Side-chain swaps in a minibinder against a bacterial DUF4440 protein

The target was a bacterial protein containing a DUF4440 domain. Its binding site took in one side of a helix, the neighboring strands and the loops around them.

Target sequence: MIENQLKEIEMDEIIALENRRIEAMVKGDIKALEEILADDLIYTHTTARLDTKTSFIAAISSGSTNYRSVEREDVKVRQFGETAVVTGHAKFHVGDNKFEARFTDVYAKRNNAWQMVAWQSTRLPD

Starting binder, 84 residues: QKPLSEMTYAERLDKAIKKIVKIAAKALGDDFDEEIFESIAYNTAINNGAFEEDDPKYDDEKFESELEEILEEALEAYRKLKAQ

Co-folded model of the target and the binder:
Amino acid sequence: MIENQLKEIEMDEIIALENRRIEAMVKGDIKALEEILADDLIYTHTTARLDTKTSFIAAISSGSTNYRSVEREDVKVRQFGETAVVTGHAKFHVGDNKFEARFTDVYAKRNNAWQMVAWQSTRLPD
Amino acid sequence: QKPLSEMTYAERLDKAIKKIVKIAAKALGDDFDEEIFESIAYNTAINNGAFEEDDPKYDDEKFESELEEILEEALEAYRKLKAQ
């Protein structure tokens, strides 16, 4: 069925965007982050502090954030039309700090392109 | 007001960033982008492991020393970013 094939292609697109976003964060690839992150992004860190697209990218481009690795497990993608919800477990290594969180993030398809519009995370007990 | 040694890591970090942003706003004046600076300061502190939890000897002197270090580093990073 053509409808099911298109849905599978878009699910693969979201998984690829998640992988590209993480790689861009680790490598400091600002151009990729500008493409993947929506202009209206709200990024909520495990400490409840908020970043916008601009301030999130500024922290990486200035060198004040050093994502050494972000390992993910139990990643699930659920698509609801032009919105996709991703959940999972992330293990962060940022500078010398290691911590884990459950996350939910959201992609929206606008102008025929998927971008991340929200990130929310809850820190797991150490 | 809760003593620093009784604060969680998240509480000490929040307190420190608020003070750092207030100092930077006063020092930089008209051309201060608070949103960007706050993100830089926050992530500098995380990156350096500043304001650590679970140190029973964590006192005001240590807090102010770490605050000064993070403020200096965040200001340097902020100015470098704005010069691009």
């Amino acid at each position: 069925m053509i409808e099911n094939q298109l849905k599978e292609i878009e699910m693969d697109e979201i998984i690829a965007l998640e992988n590209r976003r993480i790689e861009a964060m680790v490598k400091g690839d600002i151009k990729a982050l500008e493409e993947i992150l929506a202009d209206d992004l709200i990024y909520t860190h495990t400490t409840a502090r908020l970043d916008t697209k601009t301030s999130f990218i500024a922290a990486i481009s200035s060198g004040s954030t050093n994502y050494r690795s972000v390992e993910r497990e139990d990643v699930k993608v659920r698509q609801f039309g032009e919105t996709a919800v991703v959940t999972g477990h992330a293990k962060f290594h940022v500078g010398d700090n290691k911590f884990e969180a459950r996350f939910t993030d959201v992609y929206a398809k606008r102008n025929n392109a998927w971008q991340m519009v929200a990130w929310q995370s809850t820190r797991l007990p150490d | 007001q809760k003593p620093l040694s009784e604060m969680t890591y998240a509480e000490r970090l929040d307190k420190a960033i608020k003070k750092i942003v207030k100092i930077a706003a006063k020092a930089l004046g008209d051309d201060f982008d608070e949103e960007i600076f706050e993100s830089i300061a926050y992530n500098t502190a995380i990156n350096n492991g500043a304001f650590e939890e679970d140190d029973p000897k964590y006192d005001d002197e240590k807090f102010e020393s770490e605050l000064e270090e993070i403020l200096e580093e965040a200001l340097e990073a902020y100015r470098k970013l704005k010069a691009q």

All structures and effects on binding were computed, and none was measured. The starting binder made most of its contacts through its second helix, which ran from the target's T54, S55 and A58 toward the strand carrying N97. Each design was built on the best one so far, the parent, and compared with it.

E38Q, in the binder's second helix, was expected to reduce affinity. The glutamate had only grazed the target's R49, yet with glutamine the binder could not be placed reliably. The two side chains are nearly the same size, which suggests that the negative charge near the arginine mattered even without close contact.

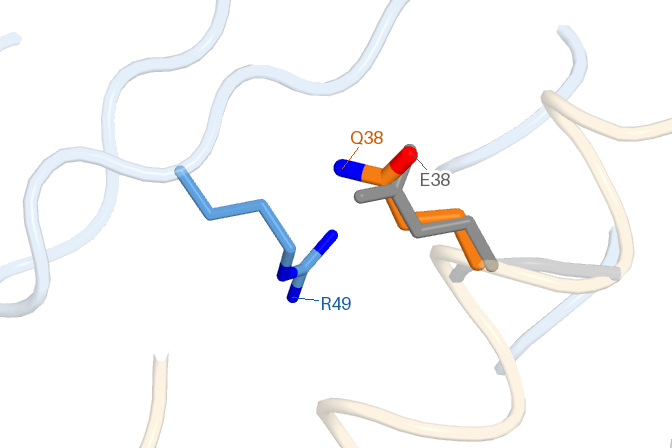
E38Q beside the target's R49, with the old side chain in gray, the new one in orange and the target residue in blue. Only one of the repeated predictions is pictured each time, with dashes for its possible hydrogen bonds; a bond that most other predictions lack is treated as absent in the text.

The double swap E35T/T44I also lowered predicted affinity. In the parent, E35 hydrogen-bonded to the target's T52 and rested on S55, while T44, further along the second helix, just reached the target's S64. The variant had no dependable binding mode. Lost reach at 35 or a lost hydroxyl at 44 could have been responsible.

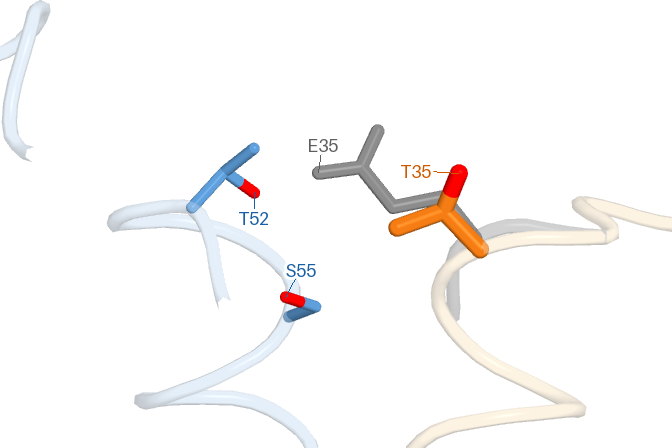
E35T with the target's T52 and S55.

I36L was expected to weaken binding. The isoleucine had lain against T54, S55 and A58 of the target's helix, and leucine left the docking uncertain. Both are equally large and hydrophobic, so the position of the branch probably mattered to the fit.

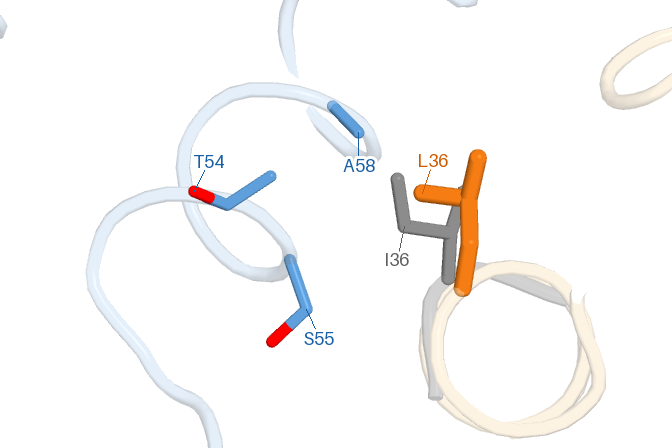
I36L with the target's T54, S55 and A58.

With S39D, predicted affinity fell. This second-helix serine had hydrogen-bonded to the target's D51 and to the backbone of S55. The variant gave no trustworthy complex, but a likely explanation is that aspartate, larger and unable to donate a hydrogen bond, brought its charge up against the target's carboxylate.

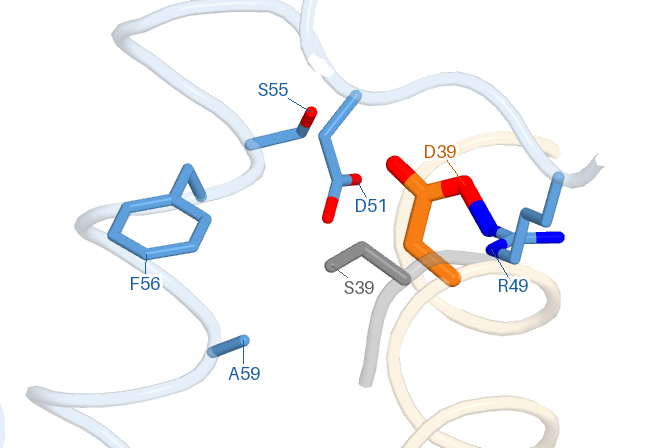
S39D among the target's R49, D51, S55, F56 and A59.

Y42S was expected to enhance affinity greatly, and this design became the parent. The tyrosine had reached from the second helix across the target's H45, T47 and R49, with a hydrogen bond to T47. Serine simply hydrogen-bonded to R49, but the binder's first helix now engaged that arginine too: L13 and I17 lay against it, and D14 formed a salt bridge. The ring had apparently stood in the way of this arrangement, which suits both the aliphatic stem and the charged tip of an arginine. Some contacts were given up, including the bond from the binder's E35 to the target's T52.

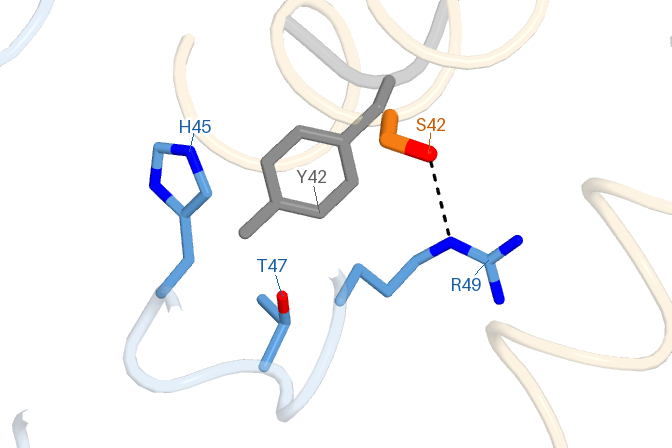
Y42S with the target's H45, T47 and R49.

S42Y/I46F brought a large drop in expected affinity. Tyrosine recovered its old contacts, and the binder's L13, D14 and I17 let go of the target's R49. At binder position 46, isoleucine had sat on the target's H45, T47 and F99, whereas phenylalanine lay toward V94, N97 and F99. The losses around the arginine were consistent with tyrosine obstructing it, although this design could not separate the two swaps.

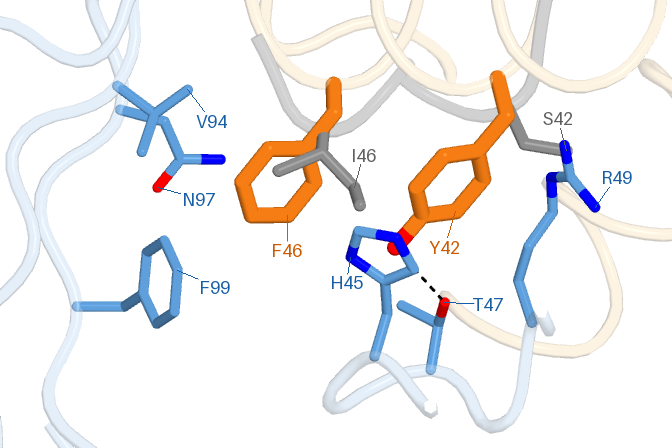
S42Y/I46F with the target's H45, T47, R49, V94, N97 and F99.

I17V left predicted affinity about where it was and was not kept. Valine still reached the target's R49 from the first helix, while the binder's E38 gained a packing contact with that arginine and S42 lost its hydrogen bond to it. A slightly smaller hydrophobe seemed sufficient here.

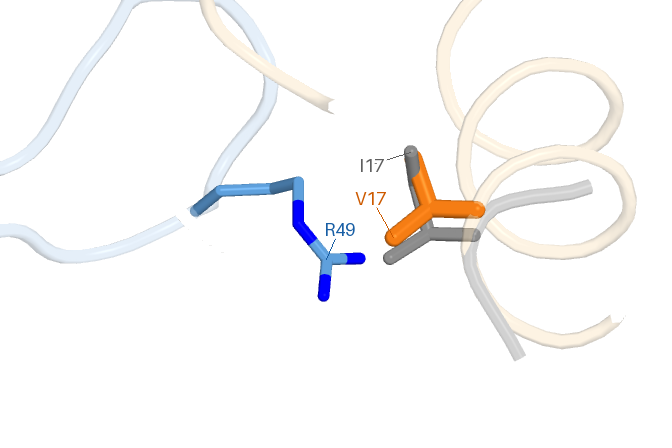
I17V beside the target's R49.

E35D was expected to reduce affinity sharply. In this parent E35 only brushed the target's T52, yet shortening it by one methylene left the binder without a well-defined position. Aspartate's lower helix propensity may have contributed, but the contacts did not explain so large a loss.

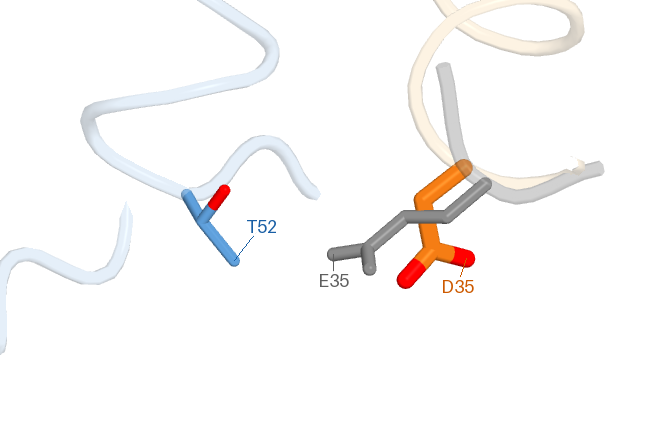
E35D beside the target's T52.

For I46F on its own, the prediction was much weaker binding. Phenylalanine kept the backbone hydrogen bond to the target's N97 and still touched T47 and F99, but traded packing against H45 for N97. In the binder's first helix, Y9 came away from the target's T47, and L13 from both T47 and R49. The rigid ring was probably too bulky to fit without displacing its neighbors.

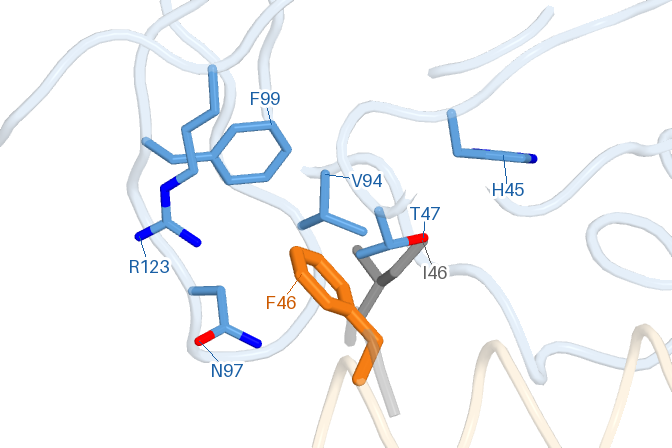
I46F with the target's H45, T47, V94, N97, F99 and R123.

Y9H/E38D was expected to enhance affinity, and both swaps were carried forward. The binder's Y9 had leaned on the target's T47, whereas histidine made only glancing contact with R123. At binder position 38, the parent's glutamate by now formed a salt bridge with the target's R49, and aspartate preserved it. The shorter acid may have held that bridge with less flexibility, but the contacts showed no clear gain and neither swap could be credited alone.

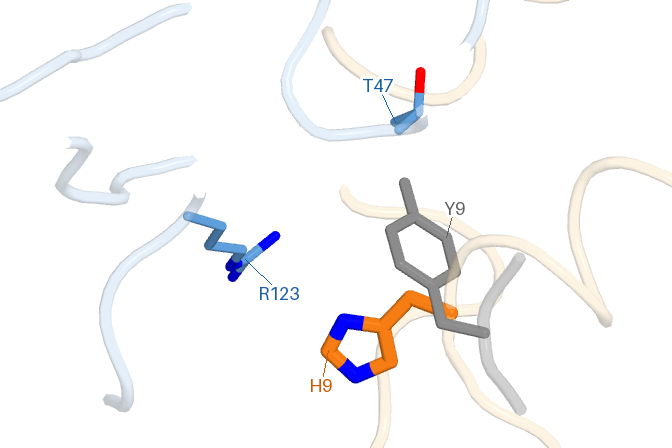
Y9H with the target's T47 and R123.

Expected affinity went down with E52A, in the loop after the binder's second helix. Glutamate had made a hydrogen bond to the target's N97 and a salt bridge with R123, and alanine made no lasting contact in their place. These polar interactions appeared useful despite lying outside the main helix.

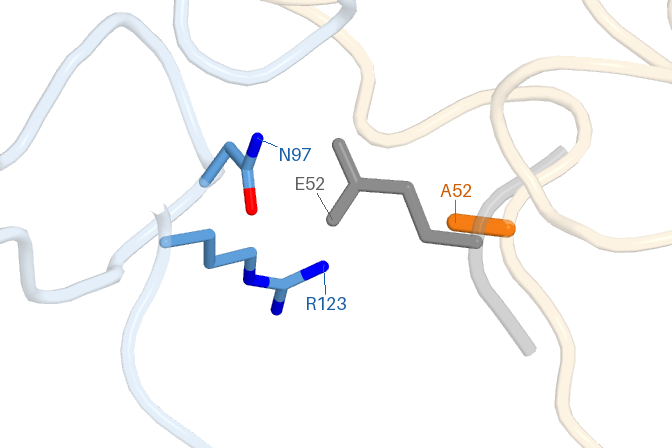
E52A with the target's N97 and R123.

A77S, in the binder's third helix, made little difference to predicted affinity, so the parent was retained. Alanine had sat against the target's S62, and serine lightly touched S62 and S64. There seemed to be room for a hydroxyl, though it found no hydrogen bond to the target.

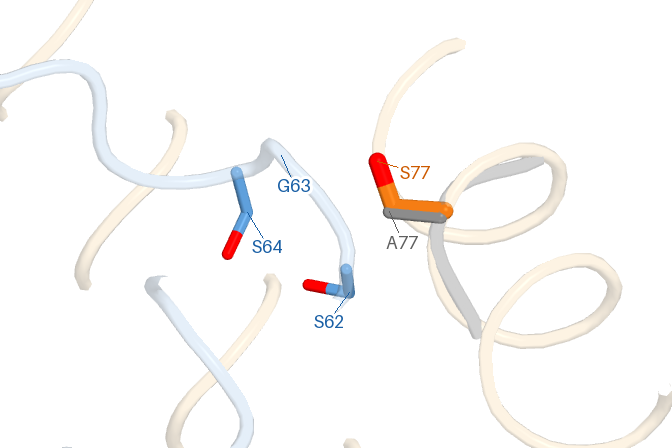
A77S near the target's S62, G63 and S64.

I46M raised expected affinity and was taken into the parent. Methionine kept the same packing partners on the target, H45, T47 and F99, along with the backbone hydrogen bond to N97. Elsewhere, the binder's T44 gained a hydrogen bond to the target's S64, while its E52 lost the one to N97. A flexible, unbranched chain plausibly followed this surface better than either isoleucine or a rigid phenyl ring.

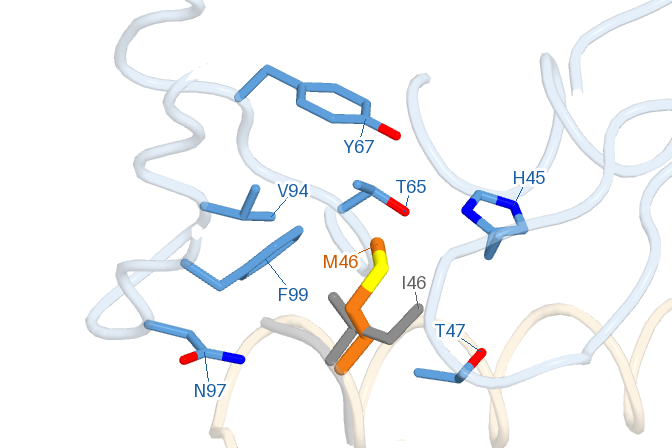
I46M among the target's H45, T47, T65, Y67, V94, N97 and F99.

S39K was expected to reduce affinity severely. It removed the hydroxyl that bonded to the target's D51 and the S55 backbone, and no convincing complex emerged. Lysine could in principle pair with D51, but with both charges now disfavored here, size and hydrogen-bond geometry looked like the real constraints.

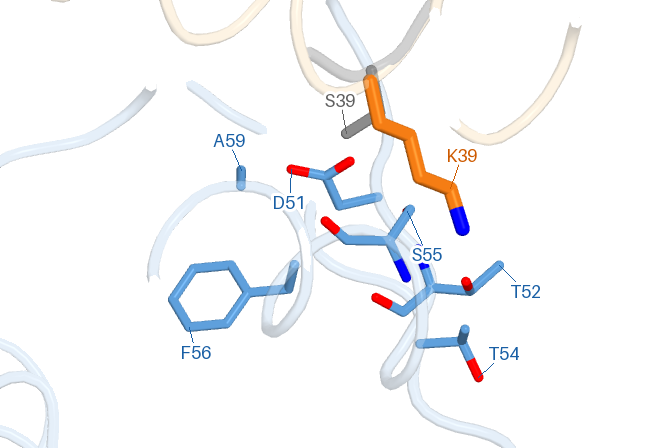
S39K laid onto the parent's pose, with the target's D51, T52, T54, S55, F56 and A59.

G49Q, in the loop following the binder's second helix, caused a steep fall in predicted affinity. Glycine had scarcely met the target's N97, and the variant could not be docked with any certainty. Lost contacts did not explain this. The loop may have needed a backbone conformation favored by glycine, or lacked room for a side chain.

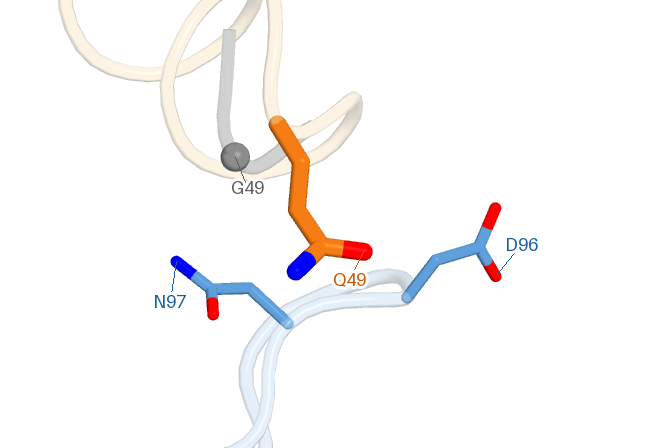
G49Q near the target's D96 and N97.

The L13Q/S39Y design was expected to bind far more weakly. The parent's L13 lay against the target's T47 and R49, and its S39 bonded to D51 and the S55 backbone. With one made polar and the other bulky, the binder had no reliable placement. The earlier swaps at 39 made tyrosine a likely culprit, leaving the effect of glutamine unknown.

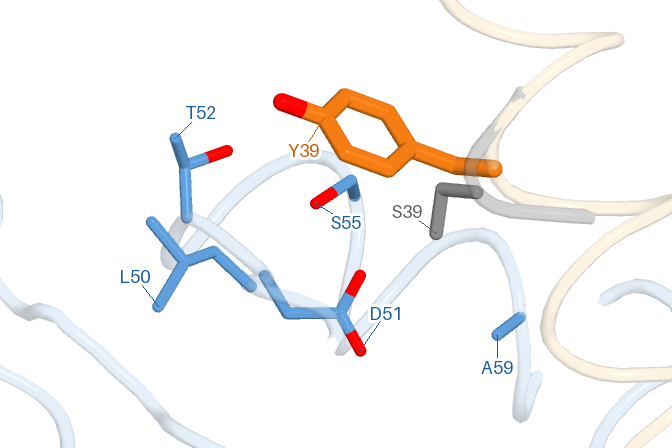
S39Y with the target's L50, D51, T52, S55 and A59.

M46A cut predicted affinity heavily, and the binding mode became uncertain. Alanine could in principle still make the backbone hydrogen bond to the target's N97, but a methyl group could hardly cover H45, T47 and F99 as methionine had. That patch apparently needed to be filled, though not overfilled.

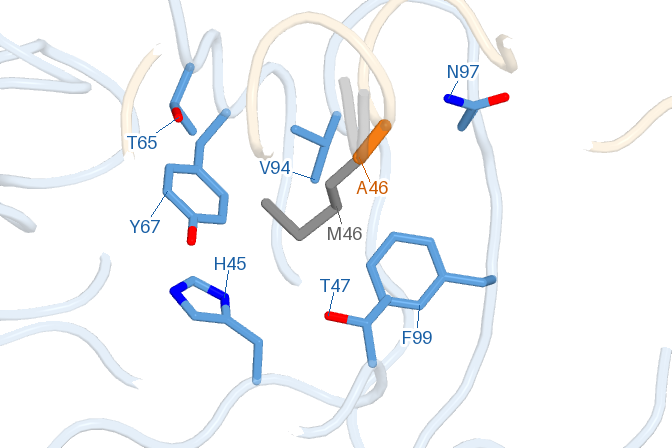
M46A among the target's H45, T47, T65, Y67, V94, N97 and F99.

A77V was expected to reduce affinity greatly. Valine still touched the target's S62, as alanine had, but the binder's L81 came off the target's A58, and its Q84 lost a hydrogen bond to the backbone of S61. Since serine had been tolerated, the larger, branched side chain may have wedged the end of the third helix away.

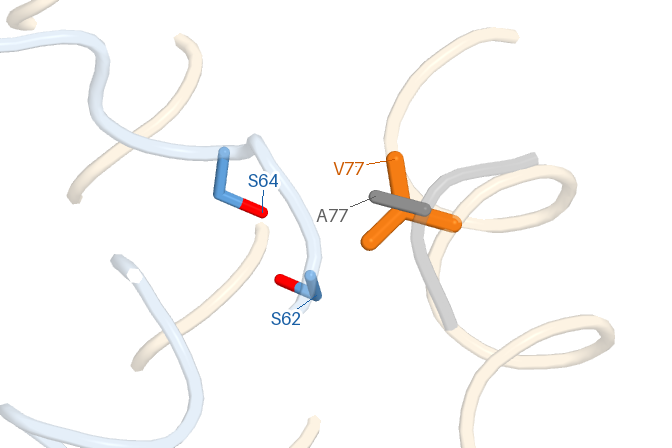
A77V with the target's S62 and S64.

The best design overall carried Y9H/E38D/Y42S/I46M. Its interface was modelled with confidence, and its expected affinity was far higher than that of the starting binder.

Final sequence: QKPLSEMTHAERLDKAIKKIVKIAAKALGDDFDEEIFDSIASNTAMNNGAFEEDDPKYDDEKFESELEEILEEALEAYRKLKAQ

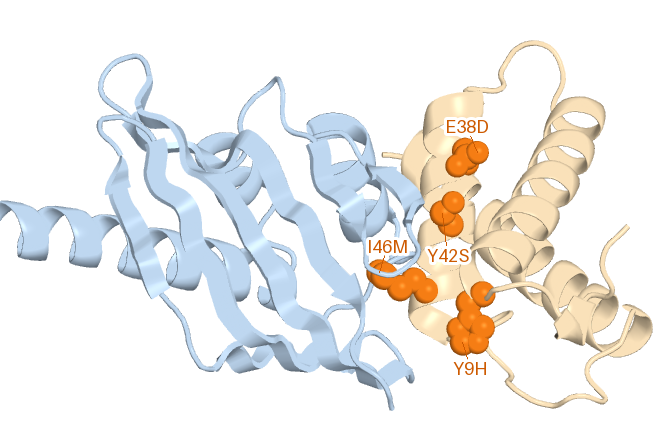
The final complex, with the target in pale blue, the binder in pale orange and the side chains that differ from the start as orange spheres.

For this target, the predictions favored a binder that surrounded R49, using hydrophobic side chains at binder positions 13 and 17, acids at 14 and 38, and a small serine at 42. Along the second helix they favored isoleucine at 36 against the target's helix, serine at 39 for the target's D51 and S55 backbone, and flexible methionine at 46 over the target's H45, T47 and F99. The binder's N43, T44 and N47 added hydrogen bonds to the target's loop from S64 to N66, though none was tested alone. Beyond that helix, the preferences were glycine at 49, an acid at 52 facing the target's R123, and a small residue at 77.

The swaps to avoid, by these predictions, were those that added bulk at close approaches: tyrosine at 42, phenylalanine at 46, valine at 77, glutamine at 49 and larger residues at 39. Trimming 46 to alanine or neutralizing 38 or 52 was also disfavored, as were the seemingly conservative E35D and I36L.